Editing a minibinder against SixA

The target was the bacterial phosphohistidine phosphatase SixA: MKTLYIVRHAKSSWDHPHLDDIDRPLNKRGEKDAPEMGRRLKTRGIFPDLMVSSPANRALTTCKTIAKALDYPEDAININDQVYHAGENRLLKVVQDTDDTWLSLMIFGHNPGFTDFANSLANTRIDNIPTCGVFACTFDVQTWEEVDFGKGSLLFYDYPKKGKK

The starting design was an 88-residue minibinder: QPELKNLTLAEIKQIVKEARAALKELDRRGLDSPKVQNWRRNAIVVEEGAAVYEAAGGNVMPPQREMLRRLANRLAEQLAEMRAVLAQ

Predicted starting complex, target first:
Amino acid sequence: MKTLYIVRHAKSSWDHPHLDDIDRPLNKRGEKDAPEMGRRLKTRGIFPDLMVSSPANRALTTCKTIAKALDYPEDAININDQVYHAGENRLLKVVQDTDDTWLSLMIFGHNPGFTDFANSLANTRIDNIPTCGVFACTFDVQTWEEVDFGKGSLLFYDYPKKGKK
Amino acid sequence: QPELKNLTLAEIKQIVKEARAALKELDRRGLDSPKVQNWRRNAIVVEEGAAVYEAAGGNVMPPQREMLRRLANRLAEQLAEMRAVLAQ
């Protein structure tokens, strides 16, 4: 069995118009949401074998914040350029190319590709994964190469404002 | 099917020490393939997992304990692979 956690980066700032997109930092909402979602993941007893992040500042900062909450070593985070601006087919290849040493994988990146990927994997109909949303699914497979669209089973789906009001 | 060993904390620490030495030699020879990068990541996870386990007196959550056991066994296998590469 393989487990995949799909995490959209936390909310980013628009207060730095001189920065390239890849360098935009989290805003105050994102800085609050990322540790809270890390705490919820810890309460669920989740510890991923491998964390993979887009190099974008907003994605990597979200990843590092959640890693800290889970006592996951920052030095073990895999930064993978192929996740930046990735559509669902590229994301599938990133997942399929993962070494079978790892039974669980947590990836950090961007919409719309992440929402499309989650829906295609597990046949869900999520309109838009919110910032810092976590979509988790499992695959009854022995290797990451066997992961494919339609083979995922939804484990849970959580996001900062879930259950509020 | 290979059975996972119940490695002691001392055995895990020794495996990590030997793996880090082998990884340092691989780096010195300029060998930095995706496979070597994966070996390095596992060694980091096992070392930090052992440190957390030791600091808690073995009182860690079941997923962390099982992860440490499984990945430490895998690192022992990978150490043998590292040594085979270094012997060439």
């Amino acid at each position: 069995m393989k487990t995949l956690y799909i995490v959209r980066h936390a909310k980013s700032s628009w207060d730095h118009p001189h920065l390239d997109d890849i360098d935009r930092p989290l805003n105050k909402r994102g800085e609050k949401d990322a540790p809270e979602m890390g705490r919820r993941l810890k309460t669920r007893g989740i510890f991923p074998d491998l964390m993979v992040s887009s190099p974008a500042n907003r994605a990597l900062t979200t990843c590092k914040t959640i890693a800290k909450a889970l006592d996951y070593p920052e030095d073990a985070i895999n930064i993978n350029d192929q996740v930046y601006h990735a559509g669902e087919n590229r994301l599938l290849k990133v997942v399929q190319d993962t070494d079978d040493t790892w039974l669980s994988l947590m990836i950090f990146g961007h919409n719309p590709g992440f929402t499309d990927f989650a829906n295609s994997l597990a046949n869900t109909r999520i309109d838009n994964i919110p910032t810092c949303g976590v979509f988790a699914c499992t695959f009854d497979v022995q290797t990451w190469e066997e992961v494919d669209f339609g083979k995922g089973s939804l484990l849970f789906y959580d996001y900062p404002k879930k259950g509020k009001k | 099917q290979p059975e996972l060993k119940n490695l002691t904390l001392a055995e895990i620490k020794q495996i990590v020490k030997e793996a880090r030495a082998a990884l340092k030699e691989l780096d010195r020879r300029g060998l930095d393939s995706p496979k070597v990068q994966n070996w390095r990541r596992n060694a980091i996870v096992v070392e930090e997992g052992a440190a957390v386990y030791e600091a808690a007196g073995g009182n860690v959550m079941p997923p962390q304990r099982e992860m440490l056991r499984r990945l430490a066994n895998r690192l022992a296998e990978q150490l043998a692979e590292m040594r085979a590469v270094l012997a060439q």

All structures and binding effects described here came from computer models, and none is an experimental finding.

The first candidate had glutamate in place of Arg70, in the binder's third helix. Predicted affinity diminished versus the starting design, which remained the baseline. The edit reversed a charge, but neither version had a reliable placement on SixA, so no contact could explain the decline.

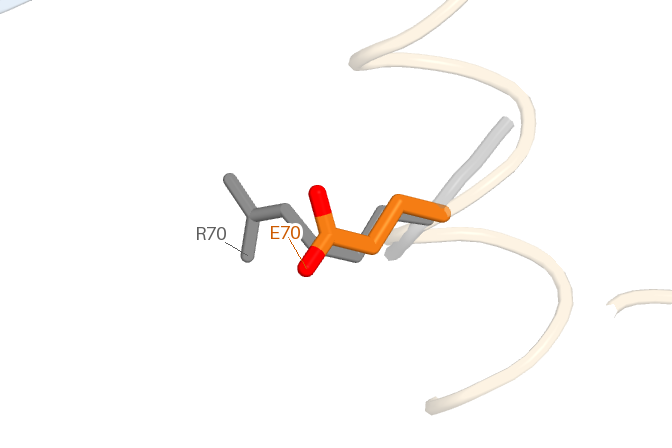
Glutamate in place of Arg70, with no target residue near enough to draw; close-ups show old side chains in gray, new ones in orange and target residues in blue. The close-ups each come from a single predicted structure, whose polar contacts are dashed; a bond that most other predictions lack is treated as absent in the text.

Next came valine in place of Arg41, in the binder's second helix, which tended to worsen modelled binding. A long, charged side chain became short and nonpolar, but the complex was too uncertain to interpret.

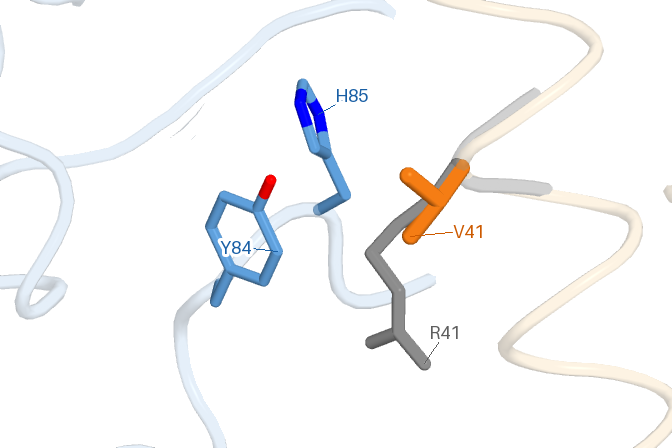
Valine in place of Arg41, with target Tyr84 and His85.

With threonine in place of Val45, also in the second helix, the design ended up a weaker predicted binder. Threonine resembles valine with a hydroxyl replacing a methyl group. Without a dependable pose, the cost of that polarity could not be traced.

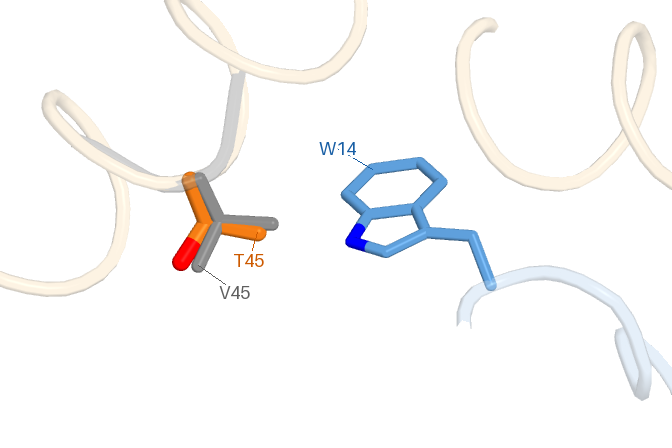
Threonine in place of Val45, with target Trp14.

The candidate with leucine in place of Arg41 was a weaker predicted hit than the baseline. Leucine offered more nonpolar surface than valine, yet the binder's position again stayed unresolved.

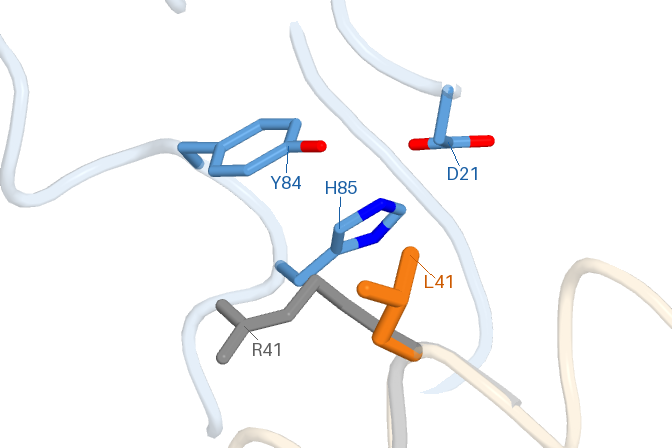
Leucine in place of Arg41, with target Asp21, Tyr84 and His85.

With arginine in place of Gln78, in the binder's third helix, predicted affinity improved greatly. The model now placed the binder with confidence, and Arg78 formed a hydrogen bond to target Thr101. Arginine reaches farther than glutamine, and its positive charge may have suited a loop that also carries target Asp99 and Asp100. That bond alone seemed too little to explain such a gain, so the edit probably helped the wider interface settle. This candidate became the baseline.

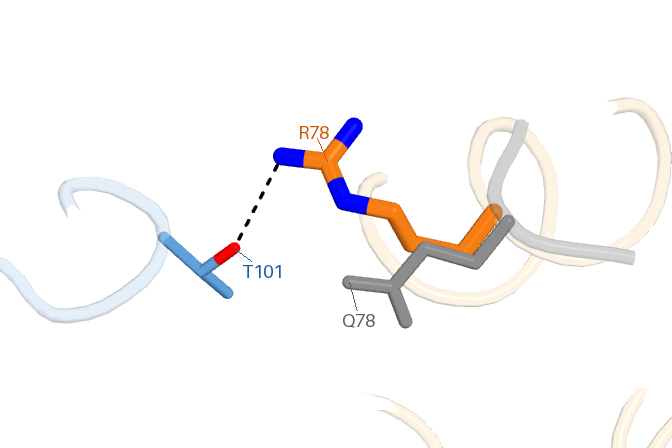
Arginine in place of Gln78, with target Thr101.

Tryptophan in place of Asn38, in the binder's second helix, tended to worsen modelled binding severely. The asparagine had rested against target Asp99 and made a hydrogen bond to target Trp102. With tryptophan, the pose became uncertain. The bulky ring probably could not fit where a compact amide had served.

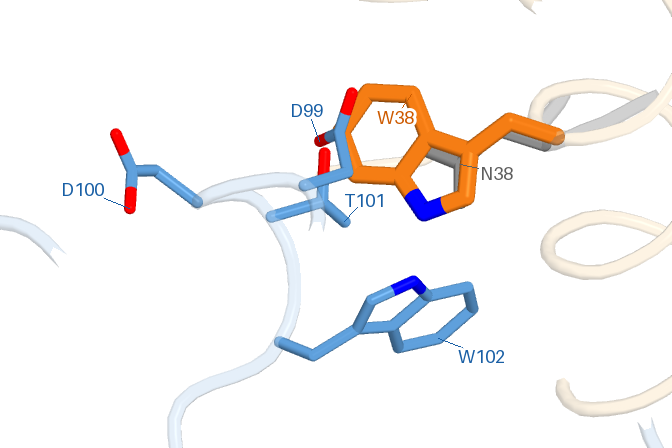
Tryptophan in place of Asn38, with target Asp99, Asp100, Thr101 and Trp102.

When valine in place of Arg41 was tried on the new baseline, the design ended up a far weaker predicted binder. Arg41 had lain against target Ala76, Asn78 and Trp102, with a hydrogen bond to Asn78. Valine has neither that reach nor a polar tip, which may be why the model could no longer place the binder reliably.

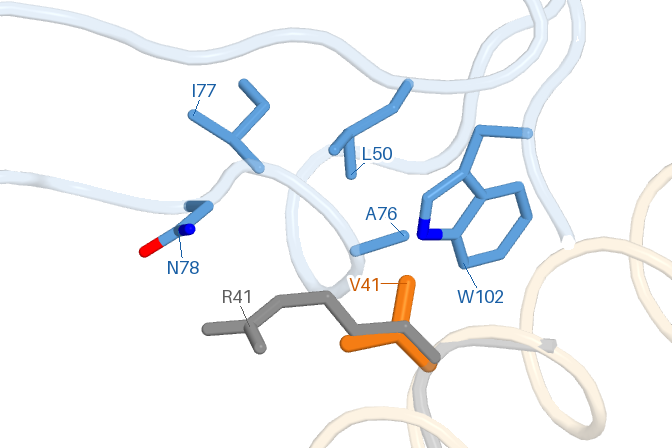
Valine in place of Arg41, with target Leu50, Ala76, Asn78 and Trp102.

The candidate with glutamate in place of Ile44, in the second helix, was a much weaker predicted hit. The isoleucine had covered target Pro73, Asp75 and Ala76, where a negative charge would plausibly be repelled by the aspartate. The binder moved elsewhere, and Glu44 formed salt bridges with target Arg8 and Arg58 and hydrogen bonds to His9 and the Asn111 backbone. Attractive contacts at one residue did not make a better complex overall.

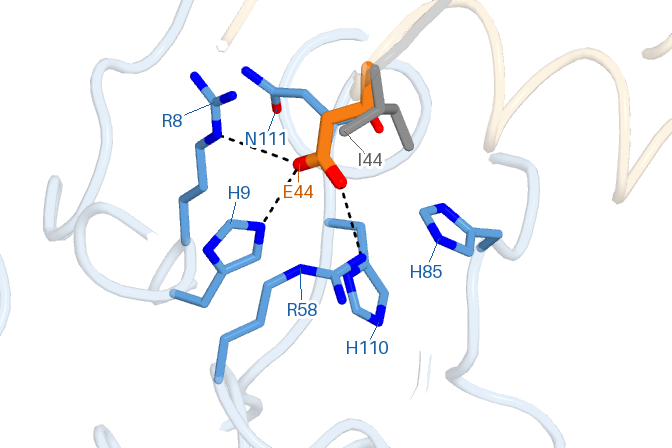
Glutamate in place of Ile44, with target Arg8, His9, Arg58 and Asn111.

With glycine in place of Ile44, predicted affinity diminished sharply. The binder again shifted, leaving Gly44 only grazing target Asn111 and Pro112. Glycine removed the side chain that had covered the patch around target Pro73, and it also tends to destabilize helices. Either effect could have contributed.

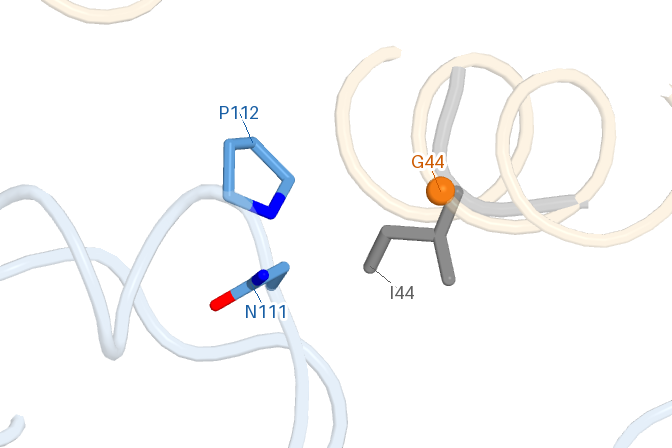
Glycine in place of Ile44, with target Asn111 and Pro112.

Isoleucine in place of Arg70 tended to worsen modelled binding greatly. Arg70 had formed a salt bridge with target Asp49 while leaning on target Leu103. Isoleucine kept the leucine contact but could not pair with the aspartate, and binder Met61 also lost touch with target Lys42. The positive charge appeared to matter here, consistent with the earlier decline on glutamate.

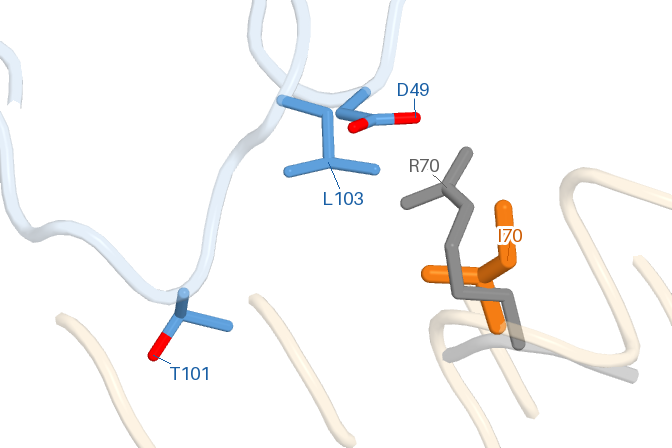
Isoleucine in place of Arg70, with target Asp49, Thr101 and Leu103.

Given histidine in place of Arg41, the design ended up a far weaker predicted binder. Histidine still touched target Asn78 and Trp102, reached Leu50, and traded the hydrogen bond to Asn78 for one to the Ala76 backbone. Binder Asn38 and Val45 gained contacts, but binder Ile44 lost its hold on target Pro73, Asp75 and Ala76, and binder Glu48 came close to the like-charged Asp75. The shorter ring seemed to satisfy its own surroundings at the expense of the rest of the helix.

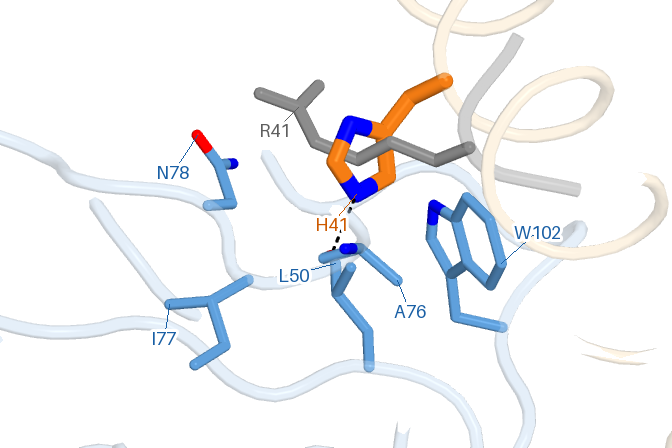
Histidine in place of Arg41, with target Leu50, Ala76, Asn78 and Trp102.

The candidate with methionine in place of Gln64, in the third helix, was a much weaker predicted hit. The glutamine had sat against target Phe47 and formed a hydrogen bond to target Asp71. Methionine is similar in size but cannot donate that bond, which may have helped fix the binder's position. The pose changed, and Met64 merely brushed target Trp14 and Pro17.

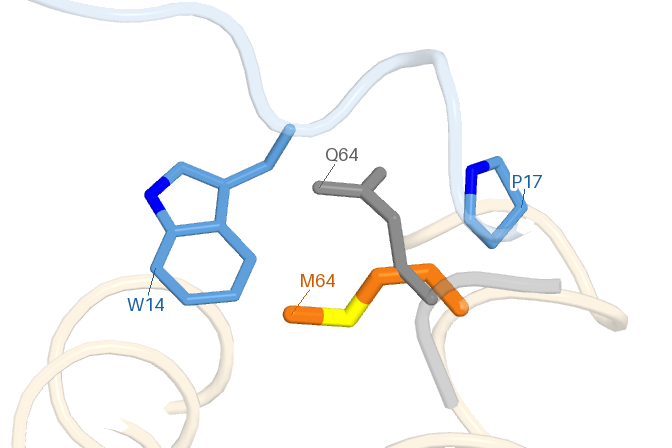
Methionine in place of Gln64, with target Trp14 and Pro17.

With histidine in place of Glu48, in the second helix, predicted affinity improved. Glutamate had simply rested on target Pro73. Histidine kept that contact and added a hydrogen bond to the backbone of target Asp71. Removing a negative charge from a stretch bearing target Asp71 and Asp75 probably helped too. Meanwhile, binder Arg41 gained contact with target Leu50 and lost its hydrogen bond to target Asn78. This candidate became the baseline, carrying both Arg78 and His48.

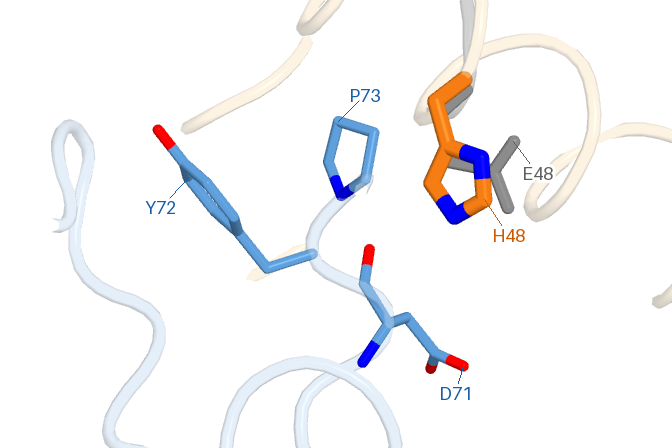
Histidine in place of Glu48, with target Asp71, Tyr72 and Pro73.

Valine in place of Ile44 tended to leave modelled binding alone. Though a carbon shorter, it covered target Pro73, Asp75 and Ala76 as isoleucine had, suggesting that a small branched side chain was enough. The baseline kept isoleucine.

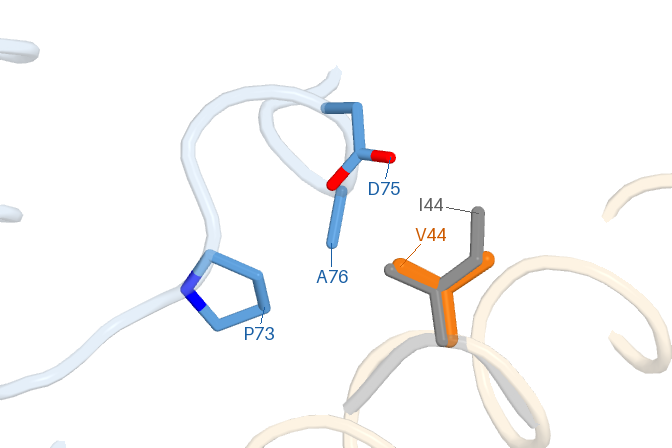
Valine in place of Ile44, with target Pro73, Asp75 and Ala76.

With tyrosine in place of Arg41, the design ended up a far weaker predicted binder. In this baseline, the arginine touched target Leu50, Ala76, Asn78 and Trp102 and donated a hydrogen bond to the Ala76 backbone. Tyrosine kept only its packing against Ala76 and Trp102. Taken with the valine, leucine and histidine results, this suggested that the site preferred arginine's combination of length, flexibility and a charged, hydrogen-bonding tip.

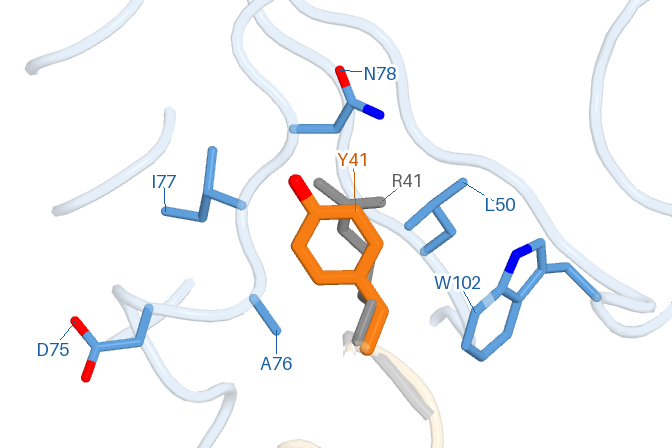
Tyrosine in place of Arg41, with target Leu50, Ala76, Asn78 and Trp102.

The candidate with serine in place of Asn42, in the second helix, was a predicted hit comparable to the baseline. Both side chains lay against target Trp102, so the amide appeared dispensable. The edit was not carried forward.

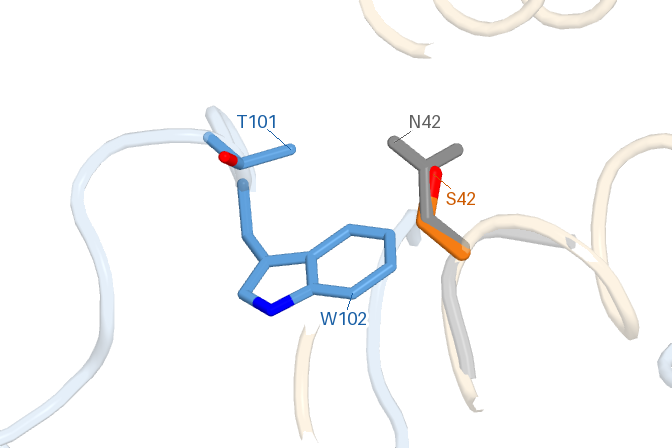
Serine in place of Asn42, with target Thr101 and Trp102.

With lysine in place of Ile44, predicted affinity stayed near that of the baseline. Lysine gave up target Pro73, still lay along Asp75 and Ala76, and added a hydrogen bond to the Asp75 backbone. Its carbon chain probably stood in for some of isoleucine's packing, while its charge, unlike glutamate's, suited the acidic neighbor. The baseline again kept isoleucine.

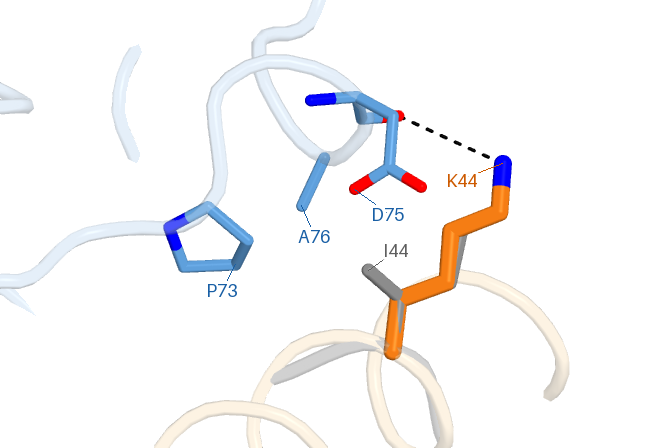
Lysine in place of Ile44, with target Pro73, Asp75 and Ala76.

Glutamine in place of Met67, in the third helix, tended to leave modelled binding unchanged. It preserved methionine's contact with target Phe47 and added hydrogen bonds to target Asp49 and the backbones of Phe47 and Pro48. Those bonds may only have repaid the cost of stripping water from polar groups. Methionine stayed.

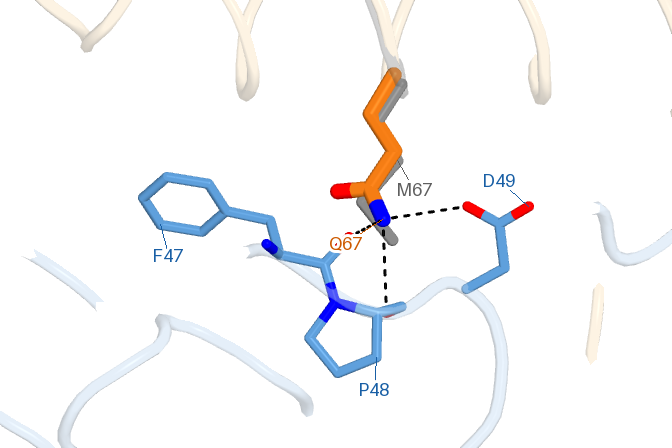
Glutamine in place of Met67, with target Phe47, Pro48 and Asp49.

The best design overall combined arginine in place of Gln78 with histidine in place of Glu48. It had a confidently modelled interface and was predicted to bind far better than the start.

Its sequence was: QPELKNLTLAEIKQIVKEARAALKELDRRGLDSPKVQNWRRNAIVVEHGAAVYEAAGGNVMPPQREMLRRLANRLAERLAEMRAVLAQ

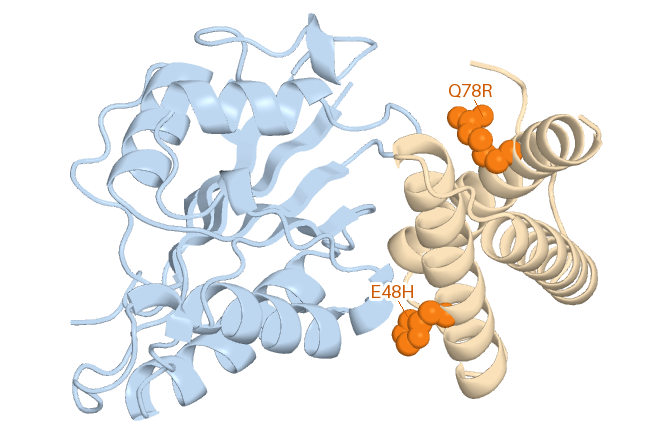
The final complex, with the target in pale blue, the binder in pale orange and the side chains that differ from the start as orange spheres.

The predictions favored a binder that laid its second and third helices across a partly acidic, partly nonpolar face of SixA. On the second helix, they favored a compact hydrogen-bonding Asn38 beside target Asp99 and Trp102, Arg41 reaching among target Leu50, Ala76, Asn78 and Trp102, and His48 bonding to the target Asp71 backbone. On the third, they favored Gln64 bonding to target Asp71, Arg70 pairing with target Asp49, and Arg78 reaching target Thr101. Binder Met61, Pro63 and Met67 added packing around target Phe47, and binder Leu71 lay against target Trp102.

There was some latitude. Binder position 44 accepted isoleucine, valine or lysine, all able to cover target Asp75 and Ala76. Position 42 accepted asparagine or serine, and position 67 methionine or glutamine. The models disfavored glutamate at binder positions 44, 48 and 70, glycine at 44, a bulky ring at 38, nonpolar replacements at 64 and 70, and every substitute tried for Arg41. Extra hydrogen bonds or salt bridges did not by themselves raise predicted affinity, particularly when the surrounding interface was disturbed.